# Fitting a nanobody to ferric uptake regulation protein

This site on ferric uptake regulation protein mixes arginines with aromatic and aliphatic side chains across helices and nearby loops. A nanobody has to accommodate positive charges that are costly to take out of water, close beside nonpolar surfaces that tend to favor burial.

Target sequence: MVAAGEAMESRIGRMCIERGLKMTGQRRVIARVLSEAEDHPDVEELYRRAAALDSRISVATVYRTVRLLEEKGILERRDFGGGRARYEATEDGDHYHLIDVDTGKVVEFEDAEHTALMRRIADRLGFELVSHRMELFARRKPATPVASDGAAAQRAAASKDESRR

Starting nanobody: EVQLVESGGGLVQPGGSLTLSCAASGFENRYADMAWYRQAPGKKRELVAGIDPFESTKYMDSVKGRFTISRDNAKNSVYLQMNSLRAEDTAVYYCATKSDDAYDMKIVWGQGTLVTVSS

Computed backbone of the complex, before any changes:
């Protein structure tokens, strides 16, 4: 089958077709840009990339498409601070986030064991897992001291870890 | 849910002026094409003026030079300044924006505000 090959080839394009979206030429371009993104672009950045491929694409078209894809569960809207909505594909769910609660730093990671567990849970409940996500909120562990006064150091470290600020 | 709420309509004499306002909610106005339409009794709804996210504007021929569309993204609002009003401008005026669904692009409408130009 050699039909509308580019839409059939991009990952986001396939998700759109699976959810019953009509794939216009401009939707295919936007889906390709989203499929190729390795970052968390906002609407303006998506527009710049899409317009470079098809100069007839307007920022309004990009925004309407992104809203539709979010509504259909294909994209997730994210706020990493700074007040601008950012977007990523829902099936980037293999790509998890750990937020350091003390600094706000975001650590990205993957975990095949967690992904496999989520699939098994959905299977046991009689469902095919379509997507999932995980965010960890955590605090960096202090370095283990080699101090001669280990018990006192451990009580002091425990007190610091229990900081109420 | 996208909502558009018009205000500022009323009765005005020929040659007068009126400012219509449209408050938008449920979406970021700054990225949207916004427009004013009007519908006189027994006529089809027609595009009066449009403005895109870069403030590029379009007007129907009969209102050019008399009407000005503008936006205030901080207030998520769109305005239509109407000057030198004429009897043929009498209509219900609607704020509008585009929204997509699975198959089509749809126009989202406000409830409308009545403008009557009469002596």
């Amino acid at each position: 089958m050699v039909a509308a090959g580019e839409a059939m080839e991009s990952r986001i394009g396939r998700m759109c077709i699976e959810r019953g979206l009509k794939m216009t030429g401009q939707r295919r371009v936007i889906a390709r840009v989203l499929s190729e993104a390795e970052d968390h672009p906002d609407v303006e950045e998506l527009y710049r990339r899409a317009a470079a491929l098809d100069s007839r694409i307007s920022v309004a078209t990009v925004y309407r498409t992104v809203r539709l894809l979010e509504e259909k569960g294909i994209l997730e809207r994210r706020d990493f601070g700074g007040g601008r909505a950012r977007y990523e594909a829902t099936e980037d769910g293999d790509h998890y986030h750990l937020i350091d609660v003390d600094t706000g730093k975001v650590v990205e990671f993957e975990d095949a064991e967690h992904t496999a567990l989520m699939r098994r849970i959905a299977d046991r409940l009689g469902f095919e897992l379509v997507s999932h996500r995980m965010e960890l909120f955590a605090r960096r562990k202090p370095a283990t001291p080699v101090a001669s006064d280990g018990a006192a150091a451990q009580r002091a470290a425990a007190s610091k870890d229990e900081s109420r600020r | 849910e996208v909502q558009l709420v018009e205000s500022g309509g009323g009765l005005v004499q020929p040659g007068g002026s009126l400012t219509l306002s449209c408050a938008a909610s449920g979406f970021e106005n700054r990225y949207a094409d916004m427009a004013w339409y009007r519908q006189a009794p027994g006529k089809k709804r027609e595009l009066v003026a449009g403005i895109d996210p870069f403030e590029s504007t379009k007007y129907m021929d009969s209102v050019k030079g008399r009407f000005t569309i503008s936006r205030d993204n901080a207030k998520n609002s769109v305005y239509l300044q109407m000057n030198s009003l004429r009897a043929e401008d009498t209509a219900v005026y609607y704020c509008a924006t585009k929204s997509d669904d699975a198959y089509d692009m749809k126009i989202v409408w406000g409830q409308g505000t009545l403008v009557t130009v009469s002596s």

Numbering is sequential along each chain and follows no antibody scheme. All structures and binding outcomes here are computed predictions, and none comes from an experiment.

At the start, the binder's CDR1 loop lies around target Tyr63, CDR2 meets target Val59, and CDR3 reaches target Arg27 and Arg64. Each step alters the binder, starting from the best design so far.

## 1. Asp104 to Gly

Asp104 in CDR3, which only grazes target Arg27, becomes glycine. The variant scores above the starting design, and Gly104 is kept. Contact with target Arg27 stays marginal, while binder Glu28 gains packing against target Tyr63. Added backbone freedom may help the loop settle.

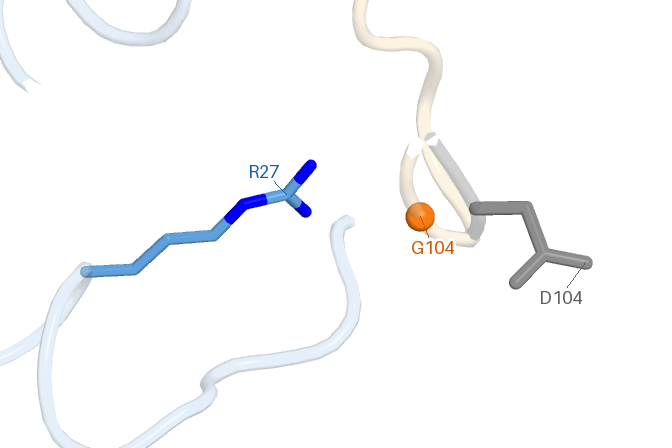
Asp104 to Gly beside target Arg27, with the old side chain in gray, the new residue in orange and the target in blue. The close-ups each come from a single predicted structure, whose polar contacts are dashed; some don't hold up in repeat predictions, and the text doesn't count them.

## 2. Tyr103 to His

Histidine replaces CDR3's Tyr103, which brushes target Gly20 and Lys22. By the model, binding is about as likely as before, so Tyr103 stays. Histidine skims only target Lys22, and binder Tyr31 picks up target Val59. Neither ring at 103 seems to contribute much.

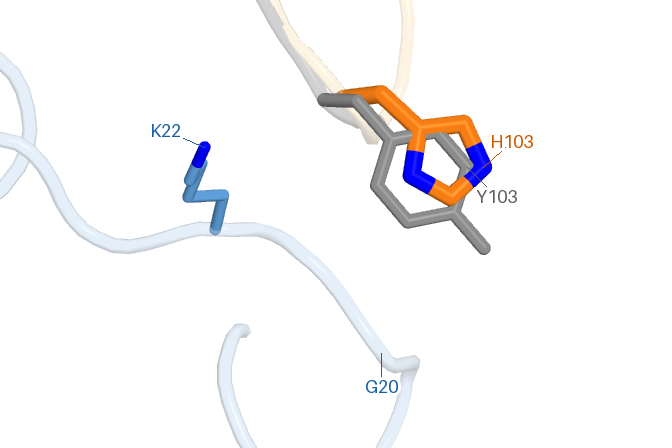
Tyr103 to His, with target Gly20 and Lys22.

## 3. Asp100 to Asn

Asp100 in CDR3 forms salt bridges with target Arg27 and Arg64 and rests against target Arg64 and Leu68. With asparagine there, the design scores far below the best so far and is dropped. No reliable pose emerges. Asparagine is similar in size but neutral, which suggests that the negative charge matters between these arginines.

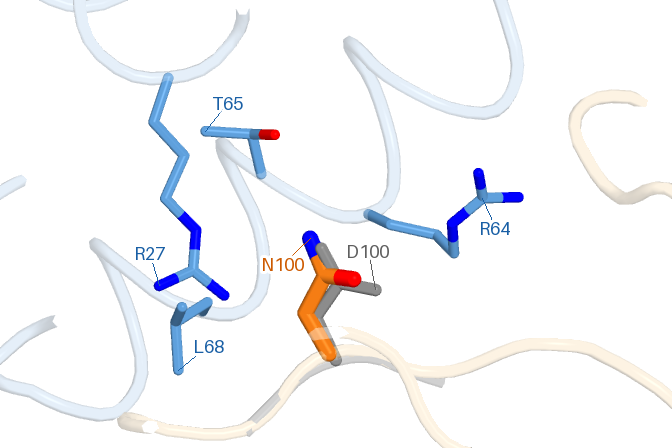
Asp100 to Asn, with target Arg27, Arg64, Thr65 and Leu68.

## 4. Phe54 to Leu and Lys98 to Leu

Leucine replaces both CDR2's Phe54, which lies against target Tyr47 and Val59, and CDR3's Lys98, which lies along target Arg64. The model rates this variant much less likely to bind, and it is set aside. It cannot be placed with confidence, so contacts offer no explanation, and this step separates neither substitution's effect.

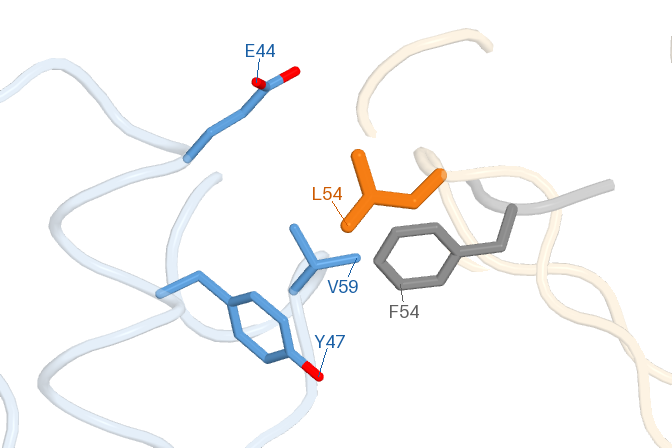
Phe54 to Leu, with target Glu44, Tyr47 and Val59.

## 5. Asp101 to Tyr

Asp101 in CDR3, whose backbone hydrogen-bonds to target Arg27, becomes tyrosine. The result scores far below the best design so far, and Asp101 stays. The pose is uncertain. Although the original bond uses the backbone, a small acidic side chain may support the loop's shape or suit the positive surroundings.

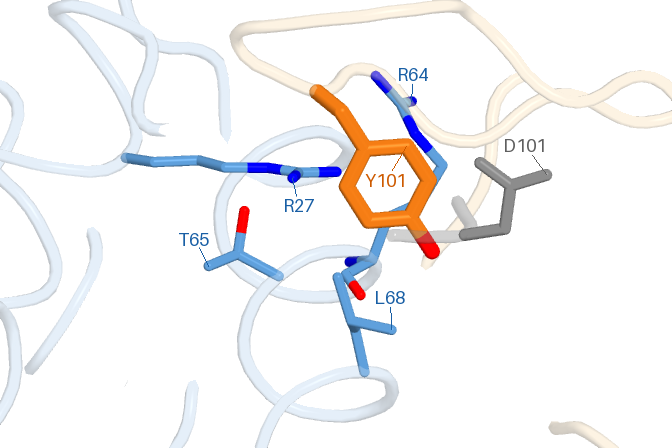
Asp101 to Tyr, laid onto the earlier design's pose, with target Arg27, Arg64, Thr65 and Leu68.

## 6. Met105 to Thr

Threonine takes the place of Met105, a CDR3 residue in faint contact with target Arg64. This design is more likely to bind, by the model, and Thr105 carries forward. The contact remains faint and does not explain the gain. A shorter, branched side chain might steady the loop.

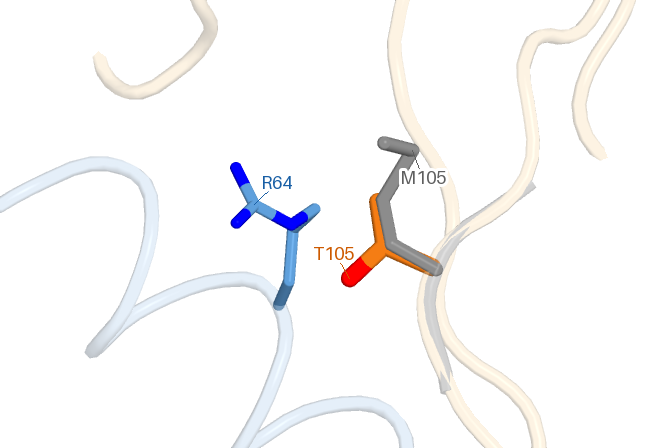
Met105 to Thr beside target Arg64.

## 7. Lys98 to Leu

Binder Lys98, lying along target Arg64, now changes to leucine alone. It scores about level with the best design so far and is not adopted. Leucine leans on the same arginine, suggesting that its hydrocarbon can stand in for lysine's chain.

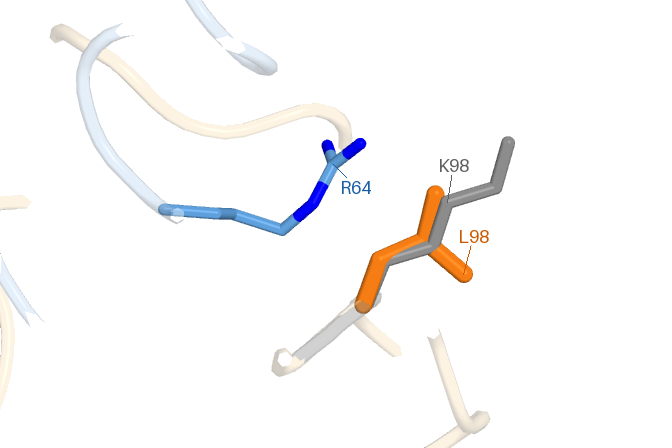
Lys98 to Leu beside target Arg64.

## 8. Phe27 to Glu

Binder Phe27 in CDR1 sits against target Tyr63 and Arg67. Substituting glutamate makes binding less likely, by the model, so the ring stays. Glu27 forms a salt bridge with target Arg67, but binder Gly26 loses its backbone hydrogen bond to that arginine, and binder Glu28 stops packing against target Tyr63. The charge pair apparently cannot repay the lost fit.

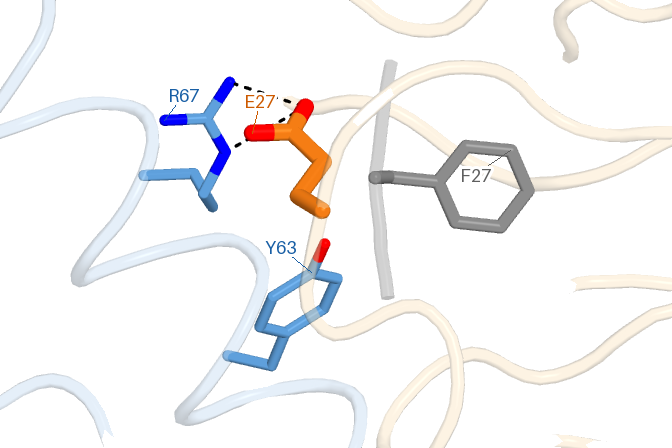
Phe27 to Glu, with target Tyr63 and Arg67.

## 9. Tyr31 to Arg and Ser99 to Arg

Tyr31 in CDR1 covers target Val43, Glu44 and Tyr63, while Ser99 in CDR3 just reaches target Arg64. Both become arginine. The pair scores far below the best design so far and is discarded.

Binder Arg31 keeps only the packing with target Tyr63 and sits near the like charge of target Arg77, while binder Arg99 remains peripheral. Binder Pro53 gains target Ala60, but binder Lys98 comes close to target Arg64's charge, and binder Gly26 and Glu28 lose their backbone hydrogen bonds. Lost packing and repulsion probably both matter, though their shares are unknown.

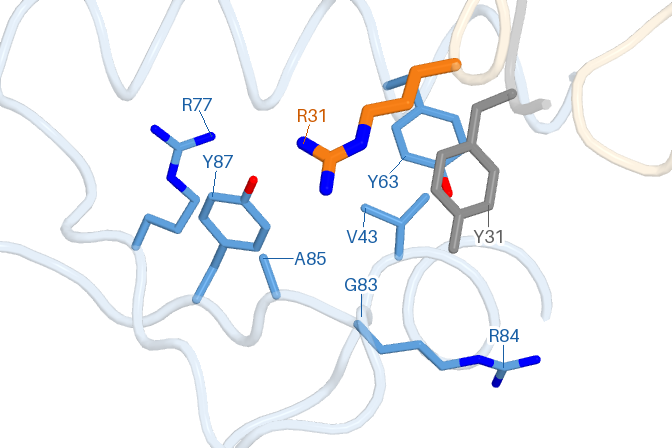
Tyr31 to Arg, with target residues including Val43, Tyr63, Arg77 and Arg84.

## 10. Lys98 to Glu

Glutamate reverses the charge of binder Lys98, which rests on target Arg64. The modelled likelihood of binding is essentially unchanged, and lysine remains. Glu98 keeps the packing and adds a salt bridge to that arginine, which binder Thr105 now also presses against. The cost of stripping water from the charges may offset their attraction.

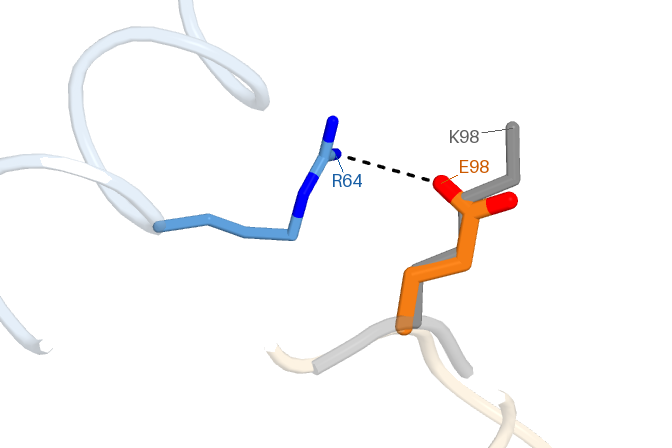
Lys98 to Glu beside target Arg64.

## 11. Ala102 to Val

Ala102 in CDR3 hydrogen-bonds through its backbone to target Arg27 and the backbone of target Lys22. A valine here scores on a par with the best design so far, so alanine stays. Both bonds persist, and valine adds packing with target Gly20, Leu21 and Lys72. The backbone seems to do the useful work.

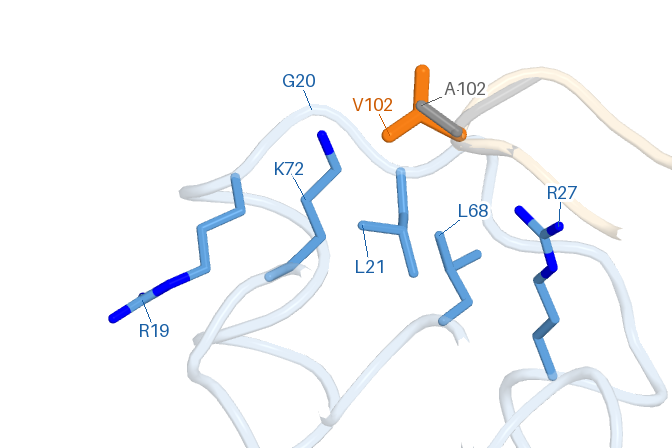
Ala102 to Val, with target residues including Gly20, Leu21, Arg27 and Lys72.

## 12. Tyr31 to Gly

Glycine removes the ring of binder Tyr31 from target Val43, Glu44 and Tyr63. By the model, the variant is far less likely to bind, and Tyr31 is retained. Gly31 hardly reaches target Tyr63. Binder Gly26 and Glu28 lose their backbone hydrogen bonds, and Glu28 its packing too. The ring probably seats much of CDR1.

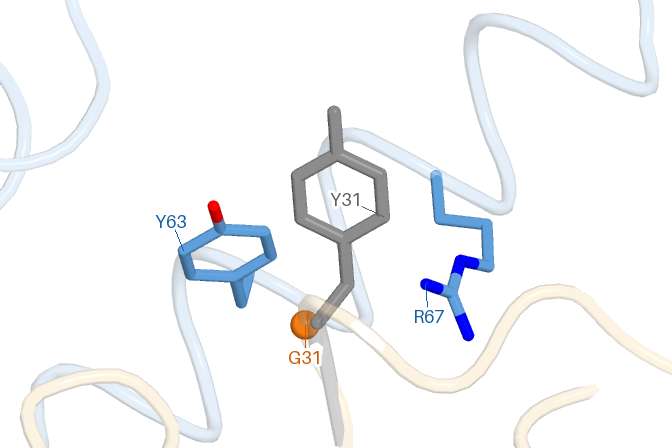
Tyr31 to Gly, with the old binder laid onto the new pose near target Tyr63 and Arg67.

## 13. Asp101 to Tyr

Tyrosine again replaces binder Asp101, the backbone partner of target Arg27, now with Thr105 present. The design scores far below the best so far and is dropped. Once more there is no dependable pose, so the change at 105 evidently does not make tyrosine acceptable.

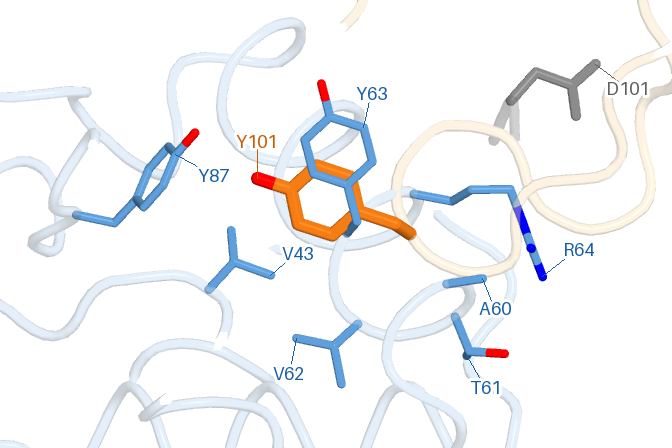
Asp101 to Tyr, laid onto the earlier design's pose, with target residues including Ala60, Tyr63 and Arg64.

## 14. Asp101 to Leu

Binder Asp101, with its backbone bond to target Arg27, next becomes leucine. Binding is much less likely, by the model, and aspartate stays. The pose is again unresolved. Leucine and tyrosine both add bulk and remove charge, so either change could be responsible.

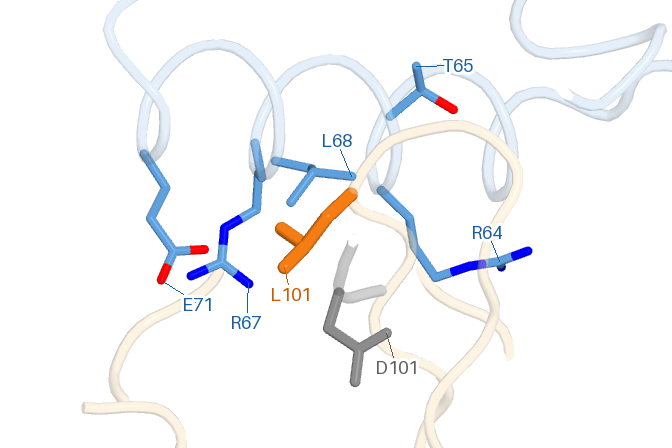
Asp101 to Leu, laid onto the earlier design's pose, with target residues including Arg64, Arg67 and Leu68.

## 15. Asn29 to Val and Phe54 to Leu

Asn29 in CDR1, which has no consistent target contact, becomes valine. Binder Phe54, against target Tyr47 and Val59, becomes leucine. Together they score above the best design so far, and both carry forward.

Val29 still makes no steady contact, and Leu54 only brushes target Val59. Binder Tyr31 gains packing with target Val59, and binder Asp33 and Pro53 with target Ala60, while binder Glu28 loses its packing with target Tyr63. The loops may sit better on the helix, but neither substitution can be credited alone. Since both leucines from step 4 are tolerated in other settings, their effects seem to depend on context.

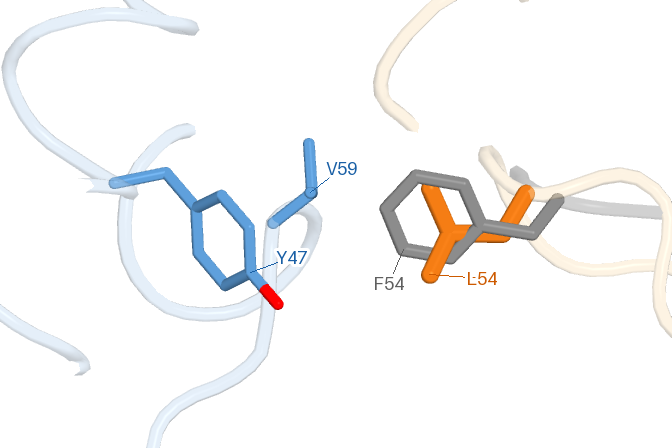
Phe54 to Leu, with target Tyr47 and Val59.

## 16. Leu54 to Lys

Lysine replaces binder Leu54, which lightly touches target Val59. The two designs score about the same, and leucine stays. Lys54 lies against target Tyr47 and hydrogen-bonds to it, perhaps gaining too little to outweigh restraining a flexible chain.

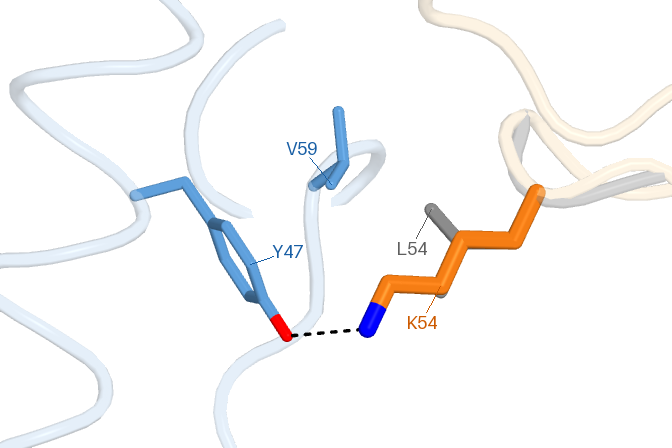
Leu54 to Lys, with target Tyr47 and Val59.

## 17. Pro53 to Tyr

Pro53 in CDR2, nestled against target Val59 and Ala60, becomes tyrosine. The model finds binding about equally likely, so proline remains. Tyr53 contacts target Val59 and Glu44 and hydrogen-bonds to the latter, while binder Gly26 loses its bond to target Arg67. Gains and losses may cancel.

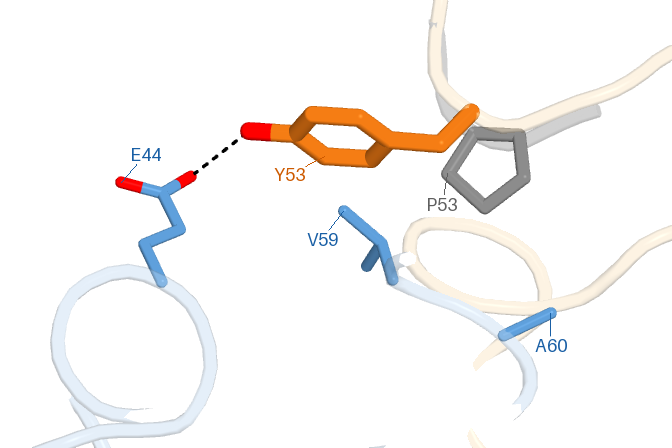
Pro53 to Tyr, with target Glu44, Val59 and Ala60.

## What this target wants from a binder

The best design overall comes from step 15 and carries Asn29 to Val, Phe54 to Leu, Asp104 to Gly and Met105 to Thr. It scores far above the start, with a confidently predicted interface.

Final nanobody: EVQLVESGGGLVQPGGSLTLSCAASGFEVRYADMAWYRQAPGKKRELVAGIDPLESTKYMDSVKGRFTISRDNAKNSVYLQMNSLRAEDTAVYYCATKSDDAYGTKIVWGQGTLVTVSS

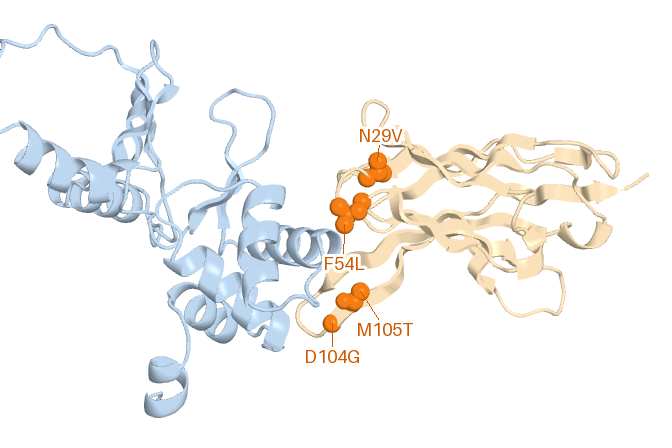
The whole final complex, with the target pale blue, the binder pale orange and side chains that differ from the start as orange spheres.

The predictions favor two anchors on the binder: an acid at 100, bridging target Arg27 and Arg64, and the aromatic Tyr31, covering target Val43, Val59 and Tyr63. They also favor phenylalanine over glutamate at binder position 27, aspartate at 101, and a CDR3 backbone placed to bond with target Lys22 and Arg27.

Binder positions 53, 54, 98, 102 and 103 each accept an alternative, though extra contacts there bring no clear predicted benefit. The modelled gains come from residues with little direct contact: the smaller Gly104 and Thr105, and Val29 together with Leu54.

The predictions argue against neutralizing Asp100, removing the rings at 27 or 31, or placing bulky uncharged residues at 101. Leucines at 54 and 98 together also warrant caution, having scored poorly in the one background tried.